Editing an antibody Fv against the Spiroplasma protease Prp

The starting design was an antibody Fv that sat against a helix, a strand edge and nearby loops of the ribosomal processing cysteine protease Prp from Spiroplasma. All structures and binding outcomes described here were estimated by computation, and none was measured.

Target: MVQAKVTFREQTIQLIEITGHAEAGEFGNDLVCAGITAIVSGALNGLDLLHHSKVKLTVLENQIIIKVIKQDSDLQKLLQFLLIQLQTINVQYPKNFAIEEVL

Starting design: VH: EVQLLESGGGLVQPGGSLRLSCAASGLISNNYMLTWVRQAPGKGLEWVSGIVAVNGKIYYADSVKGRFTISRDNSKNTLYLQMNSLRAEDTAVYYCAKFNGSRNLFDYWGQGTLVTVSS VL: DIQMTQSPSSLSASVGDRVTITCRSSQGIDRFFAWYQQKPEKAPQSLIYAATKLQSGVPSRFSGSGSGTDFTLTISNLQPEDFATYYCQQYDEGLITFGGGTKVEIK

Predicted starting complex, target first:
Amino acid sequence: MVQAKVTFREQTIQLIEITGHAEAGEFGNDLVCAGITAIVSGALNGLDLLHHSKVKLTVLENQIIIKVIKQDSDLQKLLQFLLIQLQTINVQYPKNFAIEEVL
Amino acid sequence: EVQLLESGGGLVQPGGSLRLSCAASGLISNNYMLTWVRQAPGKGLEWVSGIVAVNGKIYYADSVKGRFTISRDNSKNTLYLQMNSLRAEDTAVYYCAKFNGSRNLFDYWGQGTLVTVSS
Amino acid sequence: DIQMTQSPSSLSASVGDRVTITCRSSQGIDRFFAWYQQKPEKAPQSLIYAATKLQSGVPSRFSGSGSGTDFTLTISNLQPEDFATYYCQQYDEGLITFGGGTKVEIK
């Protein structure tokens, strides 16, 4: 089961943690996992290219961490866009993907 | 913090119409459904209708389908319930409630507004 | 629609008792299941989500169990503030159903 944890501070996104998405094993038959992997991989590359100095990206075998280092209004729009994409999957496939939001 | 404030309750005759409003504030993300839940005097809870924030999908309980219309004005962050063809059994306190999409429970409730349907 | 059959409809108990309330769904509903406490003239308050997980600030004397069609709320060492009406709730793809409620009264 893929899980995302999103931590807010002062009504902005501070931290996004994604676990259980690993492609290191034979996960090729889980369409929900594949969709999340595609969304997150694109977001990681975009954040790295557009906001390199304002975000710390950590990618491990079964964990992805997106941490805000310096708040920026354009960065927040990109993070909100990512969150909305993840939420769209979550509401359609709640048994396959869970999102916890910490305020 | 999340705050939900209902208005628009009152006395109405059978067959009449009434529109409830819920002013919402403090909603930080889109991982929720805004809902109406009602409770007849001395009775249990009954979910009525809801709107999923992220995709706008609307759901109704069978007891109100075709008579009630839920809507949301995103610019004013206000939830509405248009109630038509009211019946005596629609008499209840109507709560605006936030359904948390992470935990699948109601985490915030308004104070409720009383709707009385009688001649 | 999924129907929730909650039992008993009422029960009498003394402070210190162990109380068990059950809900049965007409169909399997995994862990999308919650319990609420309601005191007279107040909105309900959530106790348990995902069938077994305590909400923040809820005393550990409350516990939930079950899966599939059969779910249980247990109150150990009943306290004076626990005399209230309890509701179960399920969620299935946008539709929500409450149980009929269980009134817990002083014996």

Antibody residues are marked HC (heavy chain) or LC (light chain) and numbered sequentially along each chain; unmarked residues belong to the target. In CDR-H1, HC Ile28 packed against Gln11 and Leu103, HC Ser29 hydrogen-bonded to Glu101, and HC Asn31 lay against the same glutamate. HC Val54 in CDR-H2 rested on the helix at Gln87 and Val91. HC Ser102 in CDR-H3 hydrogen-bonded to the backbone of Ile99, and LC Asp30 formed a salt bridge with Lys95. Each variant was made from, and compared with, the best design so far, called the template.

The first variant changed HC isoleucine 28, the neighbor of Gln11 and Leu103, to leucine. Predicted affinity fell sharply, and no reliable binding mode emerged. The two side chains are isomers that branch at different carbons, so shape may have mattered here as well as hydrophobicity.

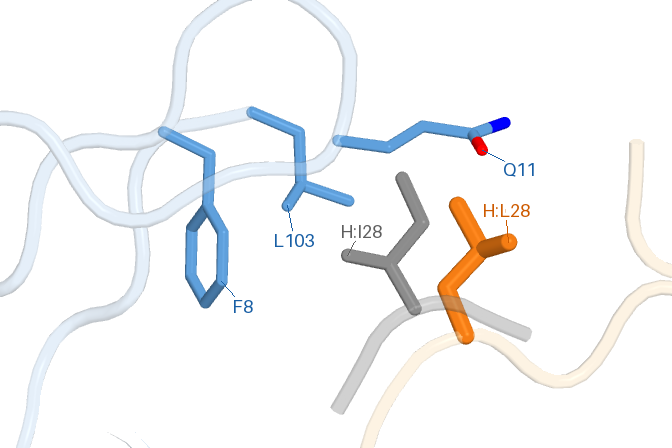
HC isoleucine 28 to leucine near target Phe8, Gln11 and Leu103, with the old side chain gray, the new one orange and target residues blue. The close-ups each come from a single predicted structure, whose polar contacts are dashed; the text counts only contacts that most of the models share.

Two edits came together next: HC isoleucine 28 to tyrosine, at the same site, and HC asparagine 31, which lay against Glu101, to leucine. This variant far outperformed the starting design in silico and became the template. HC Tyr28 added Phe8 to the contacts with Gln11 and Leu103, while HC Leu31 reached Gln87 and Ile99 as well as Glu101. The salt bridge from LC Asp30 to Lys95 was lost. Broader nonpolar packing probably outweighed that loss, although neither edit could be credited alone.

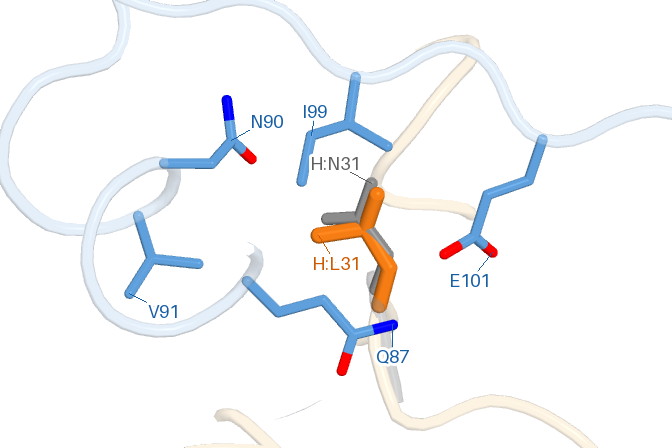
HC asparagine 31 to leucine, with target Gln87, Asn90, Val91, Ile99 and Glu101.

HC asparagine 30 to serine was then paired with HC serine 102 to glutamine. The asparagine had grazed Ile84 and Gln87, and the serine in this template hydrogen-bonded to the backbone of Glu101. The pair was predicted to impair binding severely, leaving the complex uncertain. Glutamine may have been too long to preserve the backbone bond, but either edit could have been responsible.

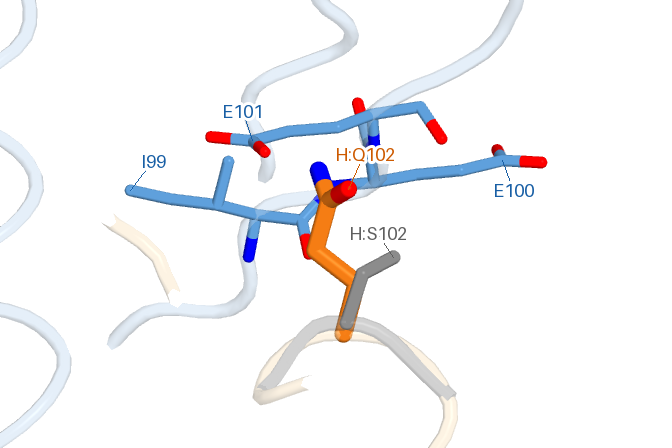
HC serine 102 to glutamine, overlaid on the template's pose beside target Ile99, Glu100 and Glu101.

Another variant changed HC phenylalanine 106, a CDR-H3 residue without consistent target contact, to leucine. It underperformed badly in silico and could not be placed with confidence. Target contacts did not explain this. An aromatic residue at the base of CDR-H3 often supports the loop and the pairing of the chains, and that support may have weakened.

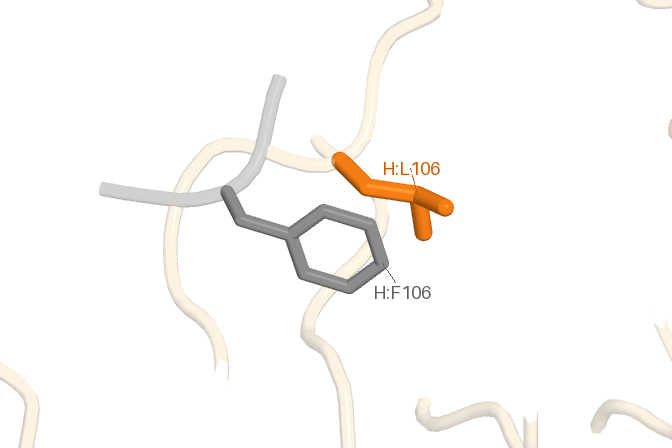
HC phenylalanine 106 to leucine, with no target residue near enough to draw.

HC tyrosine 28 to glycine and HC serine 102 to aspartate were tested together. The ring had covered Phe8, Gln11 and Leu103, and the hydroxyl had bonded to the Glu101 backbone. Predicted affinity dropped steeply, with no dependable pose. Glycine offered no side chain for packing, and aspartate would have brought negative charge near Glu100 and Glu101; either could have contributed.

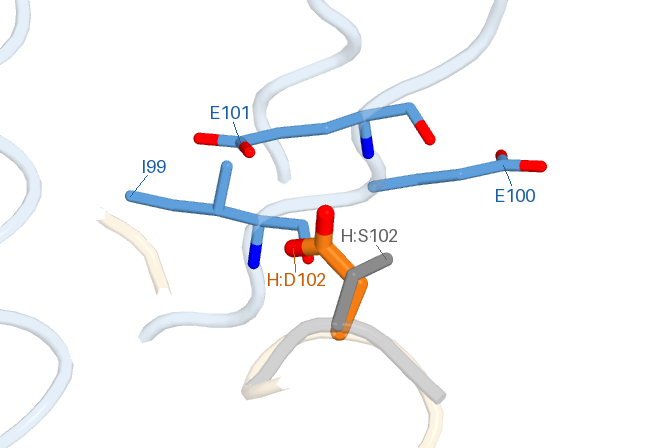
HC serine 102 to aspartate, overlaid on the template's pose with target Ile99, Glu100 and Glu101.

The next edit was HC leucine 31 to glutamine, where the leucine sat among Gln87, Ile99 and Glu101. It was predicted to be very harmful, and the Fv found no settled position. A polar amide was probably a poor replacement for a hydrocarbon surface against Ile99.

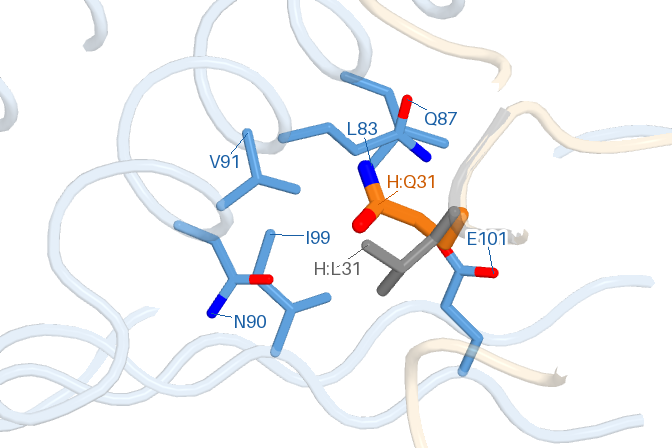
HC leucine 31 to glutamine, superimposed on the template's pose near target Gln87, Ile99 and Glu101.

HC serine 102, the partner of the Glu101 backbone, was changed on its own to lysine. The variant fell far below the template in silico and gave no trustworthy complex. A positive charge might seem suited to the nearby glutamates, but a close approach to the backbone apparently called for a short side chain.

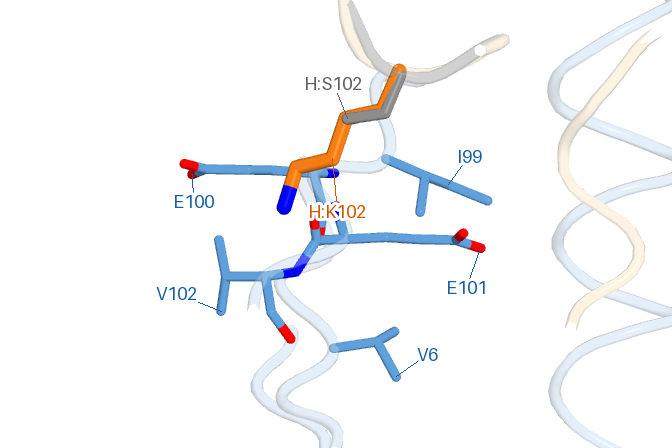
HC serine 102 to lysine, overlaid on the template's pose near target Ile99, Glu100 and Glu101.

HC serine 29 to threonine altered the residue that hydrogen-bonded to Glu101. The edit was predicted to impair binding greatly, and the binding mode became uncertain. Because threonine retains a hydroxyl, its extra methyl group may have crowded the site or shifted the loop.

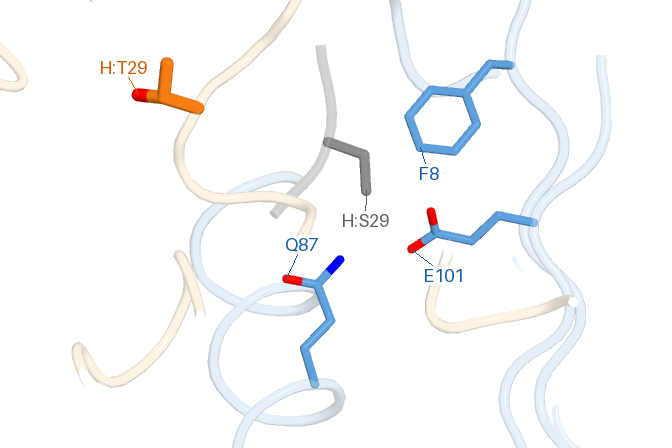
HC serine 29 to threonine, placed on the template's pose with target Phe8, Gln87 and Glu101.

One variant combined HC leucine 31 to isoleucine with HC serine 102 to threonine. The leucine had packed against Gln87, Ile99 and Glu101, and the serine had bonded to the Glu101 backbone. Predicted affinity fell a long way, and no convincing pose remained. Both edits preserved chemical character but added a branch next to the main chain, which one or both sites may have been unable to accommodate.

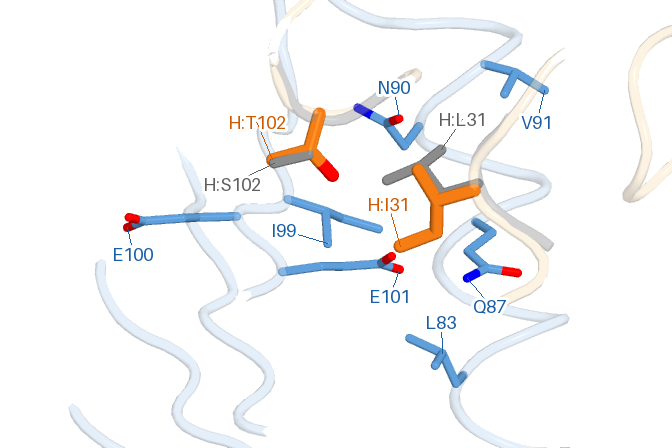
HC leucine 31 to isoleucine and HC serine 102 to threonine, overlaid on the template's pose with target Gln87, Ile99, Glu100 and Glu101.

HC serine 29 to asparagine was joined with HC leucine 31 to tryptophan. Both original residues touched Glu101, and the leucine also met Gln87 and Ile99. This combination greatly underperformed the template in silico, with no reliable placement. The indole was plausibly too large for the space between helix and strand, though this variant could not separate the two edits.

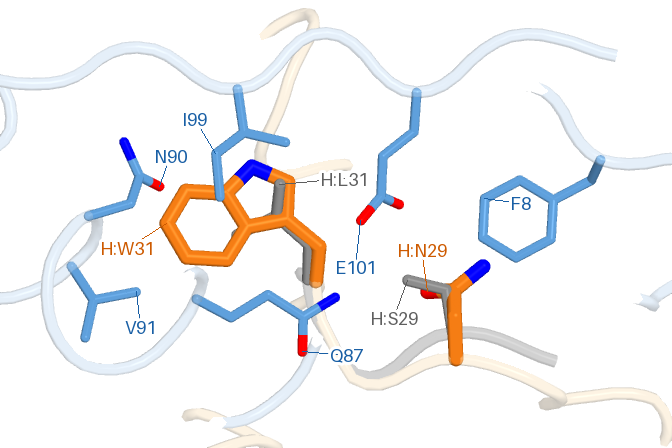
HC serine 29 to asparagine and HC leucine 31 to tryptophan, superimposed on the template's pose with target Phe8, Gln87, Ile99 and Glu101.

In CDR-H2, HC asparagine 55, which only brushed Val91, was changed to arginine. The edit was predicted to be highly harmful and left the complex unresolved. So light a contact did not explain the loss, although arginine's length or positive charge may have been at fault.

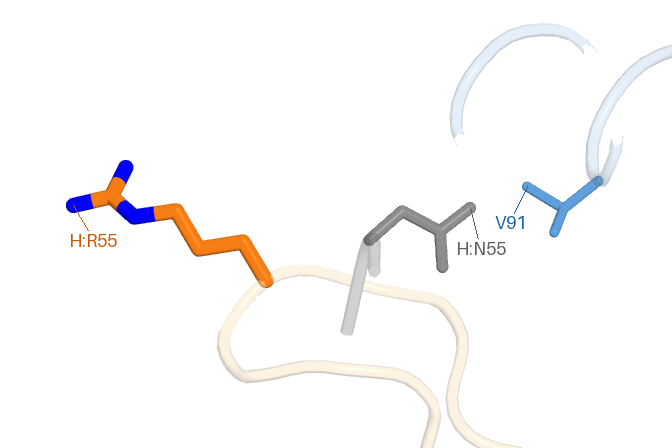
HC asparagine 55 to arginine, overlaid on the template's pose beside target Val91.

HC asparagine 104 to tyrosine involved a CDR-H3 position that had no lasting contact with the target. Predicted affinity rose, and the edit was carried into the template. HC Tyr104 lightly touched Asn90 and Pro94, and LC Phe32 now packed against Pro94. The benefit may have been partly indirect, with the larger ring helping to seat the light chain on this target loop.

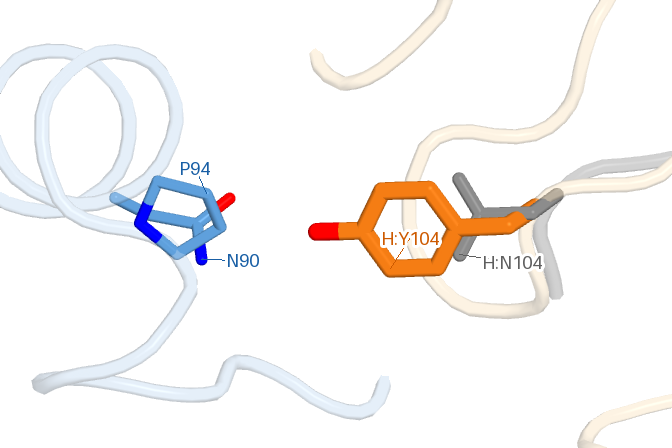
HC asparagine 104 to tyrosine, with target Asn90 and Pro94.

HC serine 29 to asparagine was then tested alone, again replacing a hydrogen-bond partner of Glu101. It underperformed the template in silico. HC Asn29 kept a bond to Glu101 and packed against Phe8, and HC Tyr28 gained its own bond to Glu101, but HC Leu31 lost contact with that glutamate. The larger residue seemed to rearrange the local fit at a cost the added contacts did not repay.

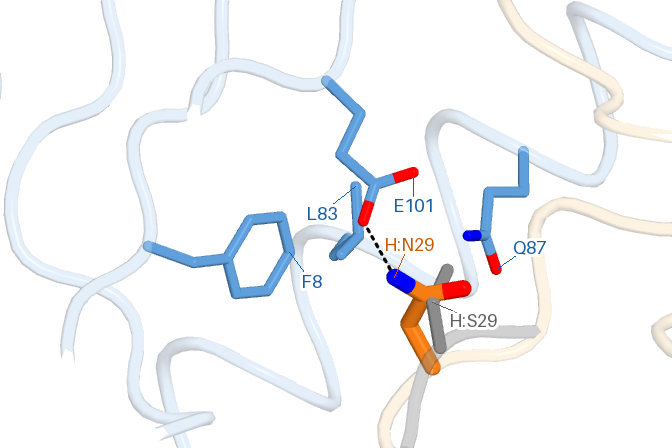
HC serine 29 to asparagine, with target Phe8, Leu83, Gln87 and Glu101.

Another pair was HC serine 29 to tyrosine and HC asparagine 55 to glycine, replacing the bond donor to Glu101 and a marginal neighbor of Val91. Together they were predicted to impair binding heavily, and no credible pose was found. A bulky ring at HC position 29 fitted the pattern of poor tolerance for anything larger than serine, but the glycine might also have loosened CDR-H2.

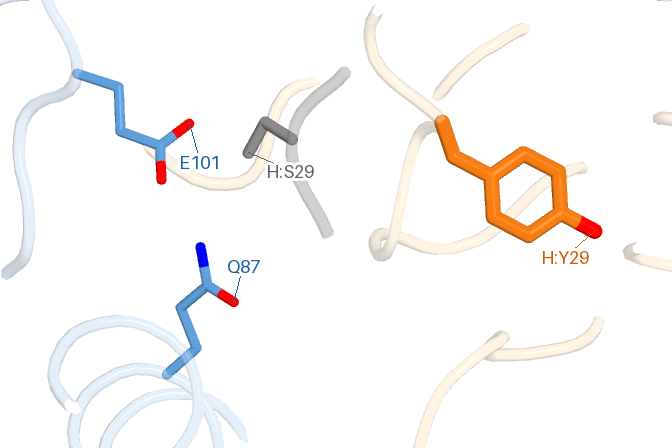
HC serine 29 to tyrosine, placed on the template's pose near target Gln87 and Glu101.

HC asparagine 30, in slight contact with Ile84 and Gln87, was changed to leucine. Predicted affinity fell. HC Leu30 did pack against Ile84, so the contacts did not account for the decline. Asparagine may have been better at maintaining the shape of CDR-H1.

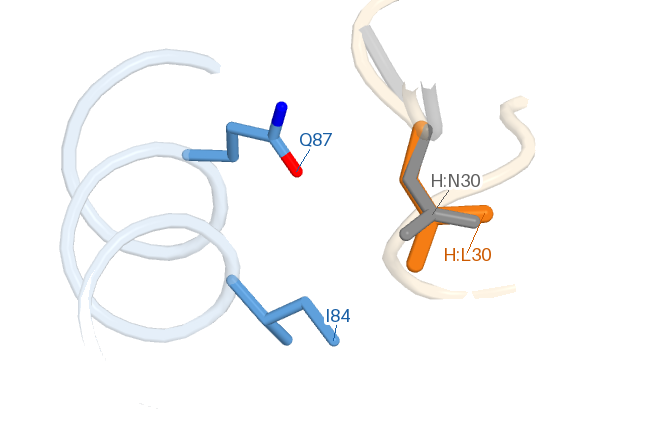
HC asparagine 30 to leucine, with target Ile84 and Gln87.

HC glycine 101 to methionine added a side chain where CDR-H3 had just skimmed Asn90. The edit was predicted to be helpful, and this variant became the template. HC Met101 packed against Val91. Its flexible, nonpolar side chain probably filled vacant space beside the helix.

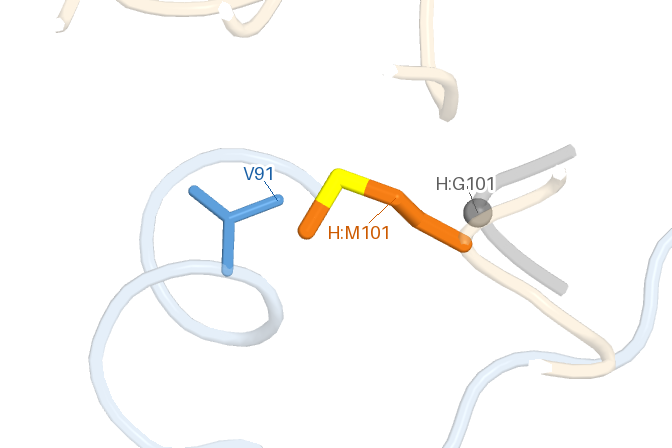
HC glycine 101 to methionine, with target Val91.

HC asparagine 55, now glancing off both Val91 and Gln92, was changed to aspartate. The edit was predicted to be harmless but brought no clear gain, so the template kept asparagine. HC Asp55 made the same faint contacts. This peripheral site seemed to accept a negative charge when size and shape were preserved.

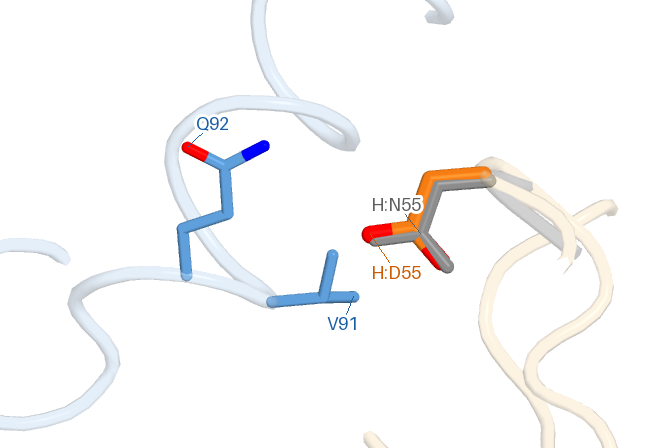
HC asparagine 55 to aspartate, with target Val91 and Gln92.

HC valine 54 to histidine was combined with LC phenylalanine 32 to aspartate. The valine had rested on Gln87 and Val91, and the phenylalanine on Pro94 and Lys95. The variant underperformed by a wide margin in silico and lacked a well-defined pose. Both edits put polar groups in place of nonpolar packing, and any attraction between aspartate and Lys95 evidently did not compensate. Their separate effects were unknown.

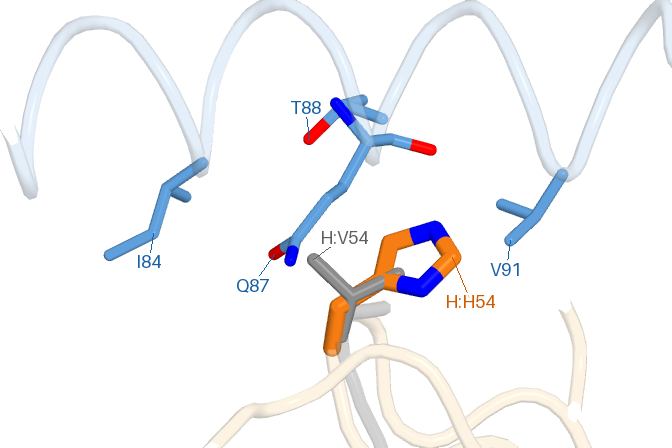
HC valine 54 to histidine, overlaid on the template's pose with target Ile84, Gln87, Thr88 and Val91.

The best design overall carried four HC edits: isoleucine 28 to tyrosine, asparagine 31 to leucine, glycine 101 to methionine and asparagine 104 to tyrosine. It far outperformed the starting design in silico, and its interface was predicted with confidence.

Final design: VH: EVQLLESGGGLVQPGGSLRLSCAASGLYSNLYMLTWVRQAPGKGLEWVSGIVAVNGKIYYADSVKGRFTISRDNSKNTLYLQMNSLRAEDTAVYYCAKFNMSRYLFDYWGQGTLVTVSS VL: DIQMTQSPSSLSASVGDRVTITCRSSQGIDRFFAWYQQKPEKAPQSLIYAATKLQSGVPSRFSGSGSGTDFTLTISNLQPEDFATYYCQQYDEGLITFGGGTKVEIK

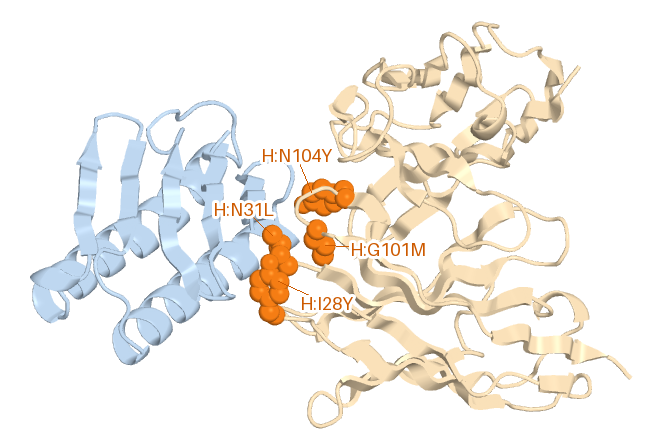
The whole final complex, with the target pale blue, the binder pale orange and side chains that differ from the start as orange spheres.

For this target, the predictions favored fitted nonpolar packing around two small hydrogen-bonding residues. The packing came from an aromatic ring at HC position 28 against Phe8, Gln11 and Leu103, a leucine at HC position 31 against Gln87, Ile99 and Glu101, and HC Val52, HC Val54 and HC Met101 around Val91. The hydrogen bonds came from HC Ser29 to Glu101 and from HC Ser102 to the backbone of Ile99 and Glu101. On the target loop, LC Phe32 covered Pro94 and Lys95, with HC Tyr104 close to Pro94, while LC Arg31 packed against Met1 and bonded to the Pro94 backbone.

The predictions argued against enlarging either serine, making HC position 31 polar, or placing leucine at HC position 30 or arginine at HC position 55. They also favored retaining HC Phe106, despite its lack of steady target contact. Even conservative edits within the contact area could be costly, whereas the single edits that raised predicted affinity added aromatic or nonpolar bulk at CDR-H3 positions that had scarcely reached the target.